The starting design is a nanobody modelled against a site of helices and loops on regulatory protein RecX, from a candidate division Zixibacteria bacterium. All structures and binding outcomes here come from computation, not measurement.

Target sequence: MPVITALKRVKYHKDRFNLFVGKKFLCTVPDYLVEKLQLKEGVDVPPKIVEEIELESNYFRASETAYRLLTMRPHSQLELRMKMQKRGFPNEVINPVIKKCMENGYLDDREFAEAYVKSRLLSKPRGSRMLMSELRNKGVDREIAGEVISEAMRETSEEELAFNLLQKNRNRLLKQKSVDLKLKIRNFLGYRGFGYDAIRRATDDFLKTIDNEEYNFDEEL

Starting nanobody: QVQLQESGGGLVQAGGSLRLSCTTSGLTSSNAAYSWFRQAPGEEREFVGAIRERNGRTDYADSVKGRFTISRDNAKNTFYLQMNSLKTEDTAVYYCAALRNGLIPFAEYYQYWGQGTQVTVSS

A model of the two together, with the target as the first chain:
């Protein structure tokens, strides 16, 4: 019968102990498990109880891992799951951790999507189609992703974002005179995931600025 | 550098009210959470409540729900704890704290802390 040989409180973490069974370190256990199973030095622990302790310790560790990741930056449910899987946690502990984080509001795909879109539009502007693809790859539901993208573009529309991006890249876009400029603009914005209507309208507006810039006294179009 | 400073502590009779303030500086994350913790002598820091920067959502410990309210004034970089219907067991040092991202109601994850302000509730 395995026997608890030591139960040592972790320094600076009053909520947990290092548990030793048969003179070997087994795992770290939280206070609630110590109380629930009445763990103390000299107590016999059947193999089934050892398995319960290991599972609960793994759940405790998985919870701490999730909390540290979530305090560093927002995560989607899928992204957090994948990071925990990479750290070697089995799904039997990942699943309840994810569920608890969602129930308590620590993990929310809409909040992740809002932060993601805001950050991308500030640092690397891109169109709604690319944002949708990226959020979907992070596991965000299509309806939620669509609502978040639409909300983020309420102040600055997708066509305004596209137009601003064309103006920012004006010199690059105008450098090669031998290429169909409309097609070049369409490809430029298309690769960055702008929608068809935004591309069409931003292109039309951008071309007008080229005509006016040359002091076009003959009024073209 | 992030700094937090509490004010507004003091002595109050049971059943009374008190408002704590926490002035914040140097924290620019839109995902931040701003929290109040309290510590009675010989006890660990206890979560009181928090407010999220992003959407203004609040979360409270069961022991203070319905009596305490957290609010934020973004123009002044200040958040508040309005404490009503005070009880003698609310006597503690109250700390403001901040997380750069998300809301987790456990003190060990908080990166930034004020120095604390004493609240004493007399019977």
């Amino acid at each position: 019968m395995p026997v608890i040989t030591a139960l040592k409180r972790v320094k600076y973490h009053k909520d947990r102990f290092n548990l030793f069974v048969g003179k070997k370190f087994l795992c770290t256990v939280p206070d609630y498990l110590v109380e629930k199973l009445q763990l103390k030095e000299g107590v016999d622990v059947p193999p089934k109880i050892v398995e319960e302790i290991e599972l609960e310790s793994n759940y405790f560790r998985a919870s701490e891992t999730a909390y540290r990741l979530l305090t560093m930056r927002p995560h989607s449910q899928l992204e957090l799951r994948m990071k925990m899987q990479k750290r070697g946690f089995p799904n039997e502990v990942i699943n309840p951790v994810i569920k608890k984080c969602m129930e308590n509001g620590y993990l929310d795909d809409r909040e992740f999507a809002e932060a993601y879109v805001k950050s991308r539009l500030l640092s690397k502007p891109r169109g709604s189609r690319m944002l949708m693809s990226e959020l979907r790859n992070k596991g965000v539901d299509r309806e939620i992703a669509g609502e978040v993208i639409s909300e983020a573009m309420r102040e600055t529309s997708e066509e305004e974002l596209a137009f601003n991006l064309l103006q920012k890249n004006r010199n690059r876009l105008l450098k090669q005179k031998s290429v169909d400029l409309k097609l070049k603009i369409r490809n430029f914005l298309g690769y960055r995931g702008f929608g068809y209507d935004a591309i069409r309208r931003a292109t039309d507006d951008f071309l007008k600025t080229i005509d006016n810039e040359e002091y076009n006294f003959d009024e073209e179009l | 550098q992030v700094q937090l400073q509490e004010s507004g502590g003091g002595l109050v009779q049971a059943g009374g009210s008190l408002r704590l303030s926490c002035t914040t500086s140097g924290l620019t994350s839109s995902n931040a959470a701003y929290s109040w913790f309290r510590q009675a002598p010989g006890e660990e820091r206890e979560f009181v409540g928090a407010i999220r920067e992003r959407n203004g959502r609040t979360d409270y410990a069961d022991s203070v729900k319905g009596r305490f309210t957290i609010s934020r004034d973004n123009a002044k970089n200040t958040f508040y704890l309005q404490m009503n219907s005070l009880k003698t067991e609310d006597t503690a040092v109250y700390y403001c704290a901040a997380l750069r991202n998300g809301l987790i109601p456990f003190a060990e994850y908080y990166q930034y802390w004020g120095q604390g302000t004493q609240v004493t509730v007399s019977s």

Residues are numbered sequentially along each chain, without an antibody numbering scheme. The nanobody's CDR3 lies against the target's Tyr67, Thr71 and Tyr106, while its CDR2 arginines form salt bridges with the target's Glu111 and Glu114. Each variant is compared with the parent sequence, the best design so far.

## Variant 1: F106M

Problem: What happens when F106M replaces an aromatic ring in CDR3 with a flexible chain?

Solution: The variant underperforms badly in silico. The binder's Phe106 rests against the target's Tyr67, but with methionine the nanobody cannot be placed reliably. A flat ring probably suits that tyrosine better.

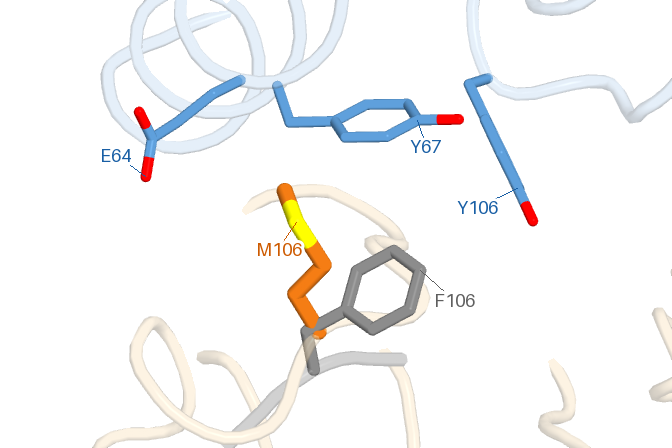
F106M near the target's Glu64, Tyr67 and Tyr106, with the old side chain gray, the new one orange and target residues blue. Here and below, any dashes link polar atoms that lie close in one sampled model; the text goes by what most predictions agree on, which may be fewer bonds.

## Variant 2: N31A

Problem: How does N31A, which trims a polar CDR1 side chain, fare?

Solution: It falls far short of the parent sequence in silico. The binder's Asn31 only grazes the target's Pro74 and Ala115, yet alanine leaves the binding mode uncertain. Such light contacts do not explain the loss.

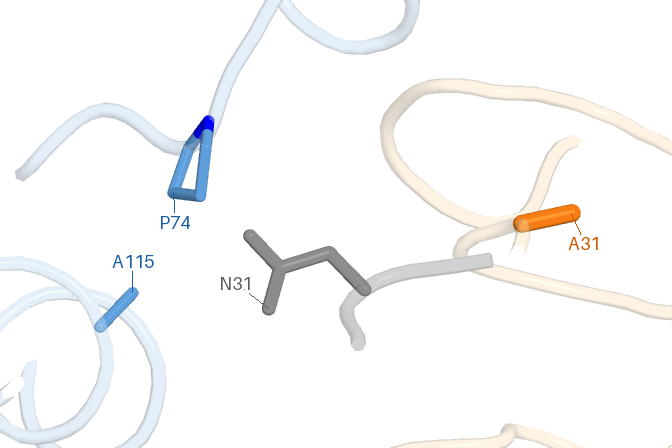
N31A overlaid on the parent's pose, near the target's Pro74 and Ala115.

## Variant 3: R52S and Y109L

Problem: What follows from pairing R52S in CDR2 with Y109L in CDR3?

Solution: The pair underperforms by a wide margin in silico. In the parent, Arg52 hydrogen-bonds to the target's Gly105 backbone and forms a salt bridge with its Glu111, while Tyr109 lies against the target's Tyr67 and Arg68. The variant has no dependable placement, and either the lost charge or the lost ring could be responsible.

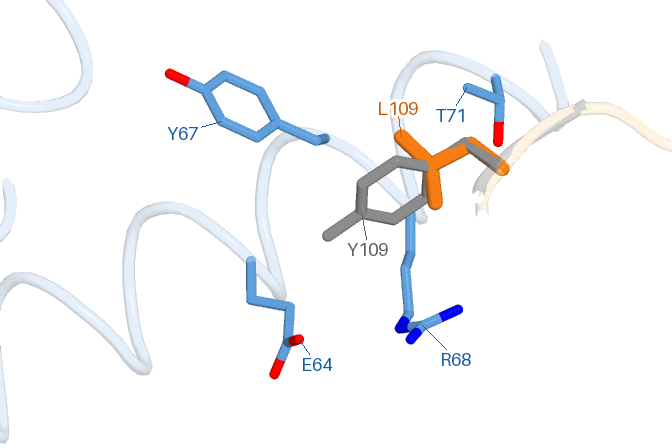
Y109L near the target's Glu64, Tyr67, Arg68 and Thr71.

## Variant 4: P105Y

Problem: What does P105Y do by putting a large aromatic residue in CDR3?

Solution: It underperforms severely in silico. The binder's Pro105 sits against the target's Tyr106, whereas the variant settles into no clear arrangement. Tyrosine may be too bulky here.

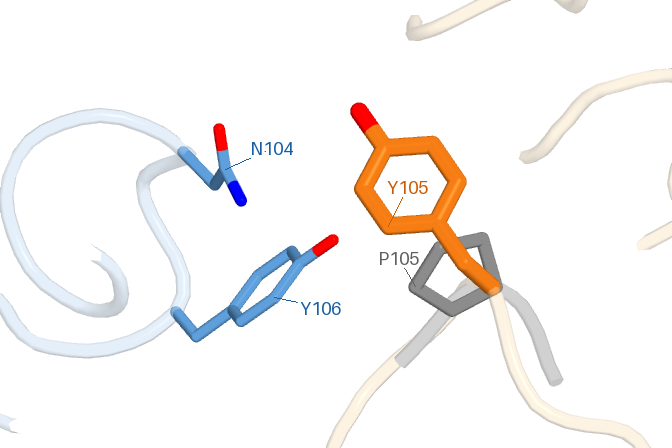
P105Y overlaid on the parent's pose, near the target's Asn104 and Tyr106.

## Variant 5: N31Y

Problem: How does enlarging a CDR1 side chain with N31Y compare?

Solution: This variant underperforms in silico. Where asparagine merely brushes the target, Tyr31 presses against the target's Ala115 and hydrogen-bonds to its backbone. Added contact is no guarantee of improvement, and asparagine may instead matter for the loop's shape.

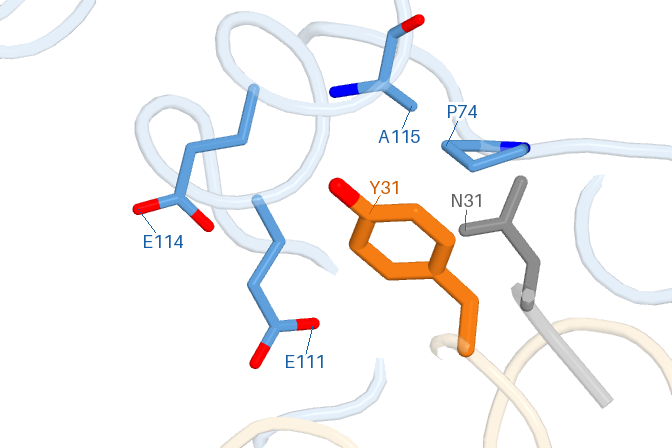
N31Y near the target's Pro74, Glu111, Glu114 and Ala115.

## Variant 6: G102S and E108K

Problem: What results when G102S adds a hydroxyl and E108K reverses a charge, both in CDR3?

Solution: Together they outperform the parent sequence in silico, and both carry forward. Gly102 has no consistent contact, while Ser102 lightly touches the target's Leu70 and Tyr106. The binder's Glu108 pairs with the target's Arg16 but sits near its acidic Asp15 and Glu64. Lys108 instead pairs with Glu64, at the price of a like charge near Arg16. The binder's Asn101 also loses contact with the target's Met72. Better charge matching may help, but this variant cannot separate the two substitutions.

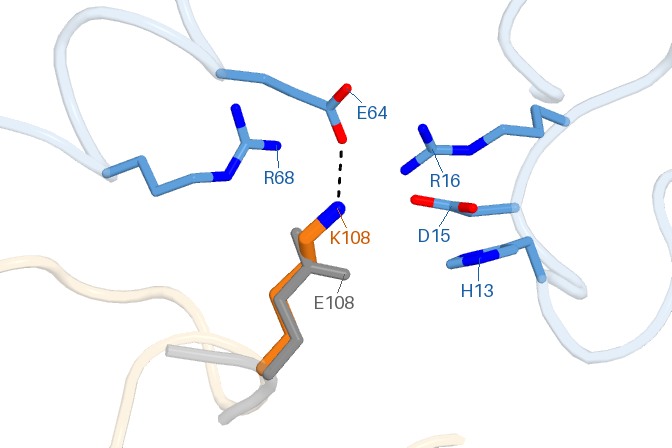
E108K near the target's Asp15, Arg16 and Glu64.

## Variant 7: P105H

Problem: How does P105H, placing a small polar ring in CDR3, fare?

Solution: It outperforms in silico and becomes the parent sequence. His105 keeps proline's packing against the target's Tyr106, adds a hydrogen bond to it, and also contacts the target's Asn104. Histidine plausibly offers both packing and polarity without tyrosine's bulk.

The nanobody shifts too. Its Arg52 gives up the Glu111 salt bridge, gaining a hydrogen bond to the Asn104 backbone and packing against Gly105, and its Arg54 pairs with the target's Asp108. The binder's Leu99 and Asn101 lose their packing against the target's Thr71 and Arg73, respectively.

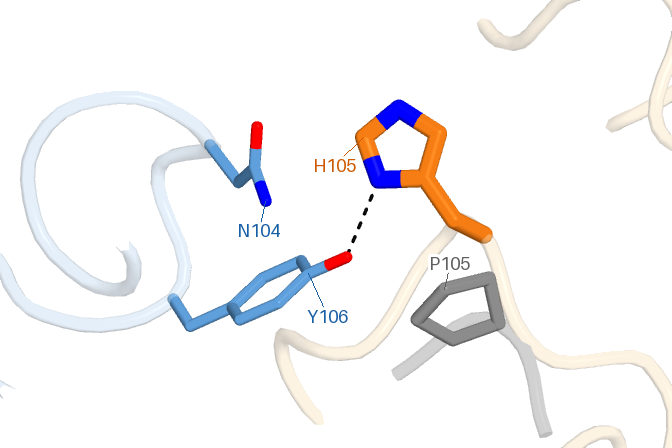
P105H beside the target's Asn104 and Tyr106.

## Variant 8: N101T and Y109F

Problem: What is the effect of two modest CDR3 substitutions, N101T and Y109F?

Solution: The combination underperforms in silico. Like Asn101, Thr101 rests on the target's Thr71. Phe109 also keeps Thr71 but loses Tyr109's contact with the target's Tyr67. That loss may matter, though neither substitution is tested alone.

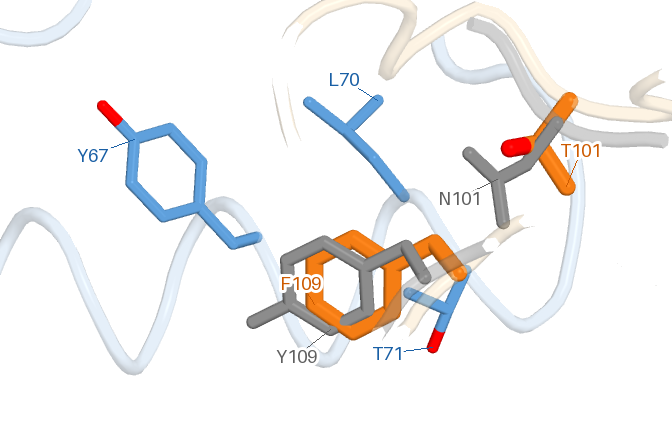
N101T and Y109F near the target's Tyr67, Leu70 and Thr71.

## Variant 9: R52Q

Problem: What happens when R52Q makes a CDR2 side chain neutral but keeps it polar?

Solution: In silico, the variant underperforms heavily. The binder's Arg52 hydrogen-bonds to the backbone of the target's Asn104 and Gly105, and with glutamine the docking becomes unreliable. Arginine's reach and charged, hydrogen-donating tip probably suit this loop.

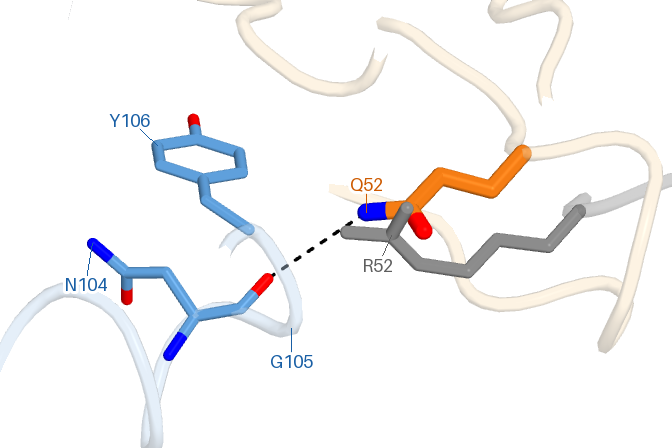
R52Q near the target's Asn104, Gly105 and Tyr106.

## Variant 10: S102A

Problem: How does removing a CDR3 hydroxyl with S102A affect the design?

Solution: The result underperforms in silico. In the current parent, Ser102 nestles against the target's Tyr106 and hydrogen-bonds to its backbone. Ala102 keeps only the packing, suggesting that the hydrogen bond contributes.

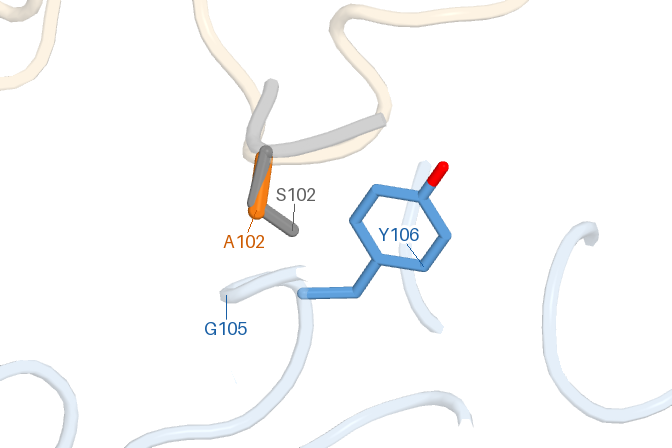
S102A beside the target's Gly105 and Tyr106.

## Variant 11: S102G

Problem: What if S102G restores the original glycine at that position?

Solution: It underperforms greatly in silico. The binder's Gly102 loses serine's hydrogen bond and packing, only skimming the target's Leu70, Thr71 and Tyr106. The binder's Asn101 trades Thr71 for the target's Leu70 backbone, Arg73 and Pro74, and its Arg54 loses the Asp108 salt bridge. Since alanine costs less, serine probably steadies the loop through both packing and hydrogen bonding.

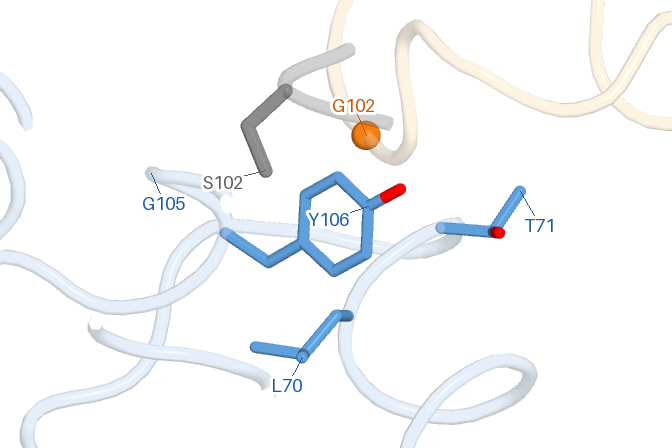
S102G near the target's Leu70, Thr71, Gly105 and Tyr106.

## Variant 12: F106Y and Y109F

Problem: What comes of moving a hydroxyl between CDR3 rings with F106Y and Y109F?

Solution: The swap underperforms sharply in silico. The parent's Phe106 contacts the target's Tyr67 and Tyr106, and its Tyr109 contacts Tyr67 and Thr71. The variant's position on the target is unresolved. A hydroxyl may fit poorly against those tyrosines, but Y109F could share the blame.

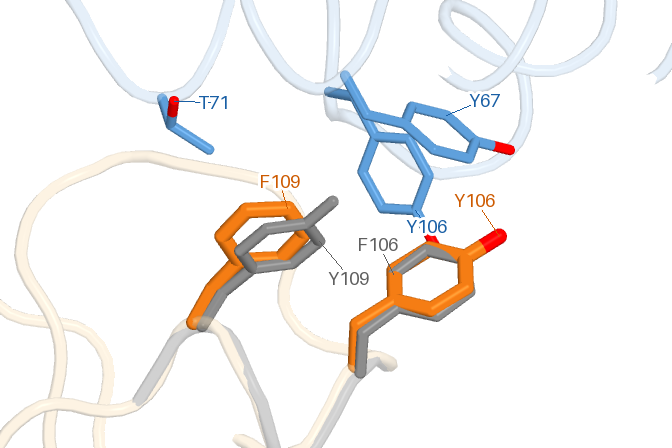
F106Y and Y109F overlaid on the parent's pose, near the target's Tyr67, Thr71 and Tyr106.

## Variant 13: H105N

Problem: How does H105N, exchanging a CDR3 ring for an amide, compare?

Solution: Asparagine underperforms histidine by a long way in silico. The binder's His105 packs against the target's Asn104 and Tyr106 and hydrogen-bonds to the latter, while the variant yields no trustworthy complex. Hydrogen-bonding ability alone seems insufficient without a compact ring.

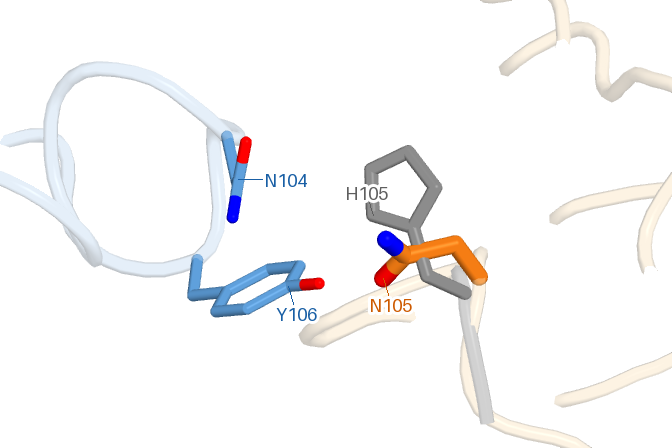
H105N overlaid on the parent's pose, near the target's Asn104 and Tyr106.

## Variant 14: Q111A

Problem: What does shortening a side chain late in CDR3 with Q111A do?

Solution: The variant outperforms the parent sequence in silico and is kept. Neither the binder's Gln111 nor Ala111 touches the target consistently, so contacts do not explain the gain.

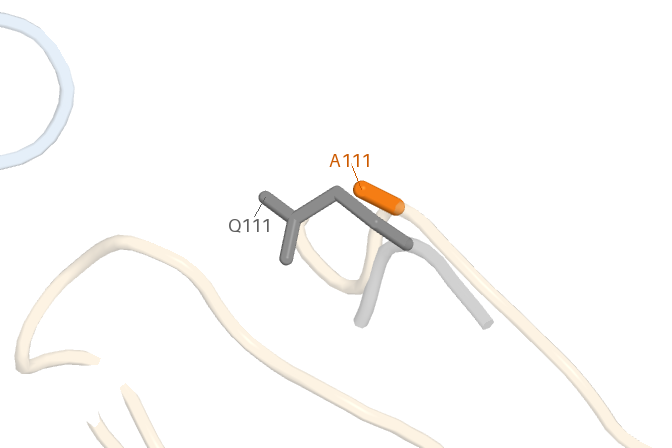
Q111A, with no target residue close enough to be drawn.

## What the target favors

The best design carries G102S, P105H, E108K and Q111A. It far outperforms the start in silico, and its interface is predicted with confidence.

Final nanobody: QVQLQESGGGLVQAGGSLRLSCTTSGLTSSNAAYSWFRQAPGEEREFVGAIRERNGRTDYADSVKGRFTISRDNAKNTFYLQMNSLKTEDTAVYYCAALRNSLIHFAKYYAYWGQGTQVTVSS

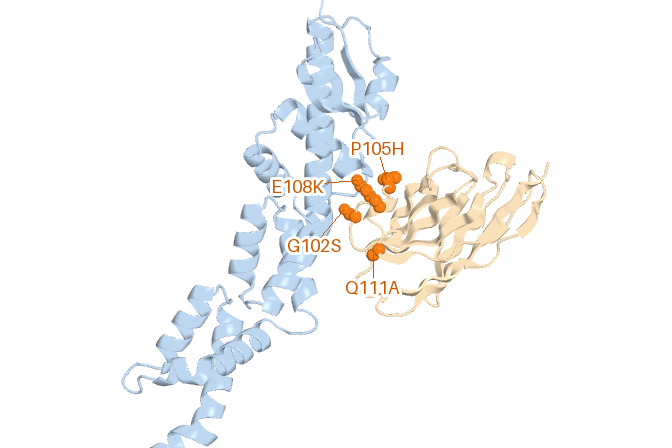
The final complex, with the target pale blue, the binder pale orange and the changed side chains as orange spheres.

The predictions favor hydrophobic and aromatic side chains over the target's Tyr67, Leu70, Thr71 and Tyr106, supplied by the binder's Leu103, Phe106 and Tyr109, with its Asn101 also resting on Thr71. The target's loop around Tyr106 favors residues that both pack and hydrogen-bond: a small hydroxyl at binder position 102, histidine at 105 and arginine at 52. The binder's Arg54 complements the target's acidic Asp108 and Glu114, and its Arg57 hydrogen-bonds to the Glu103 backbone. Lys108 is retained in the binder, but has no isolated benefit or steady final contact.

The predictions argue against shortening or neutralizing the binder's Arg52, stripping Ser102 of its hydroxyl, putting tyrosine or asparagine at 105, or using methionine at 106. They also favor keeping its Asn31, even though that residue contributes little direct contact.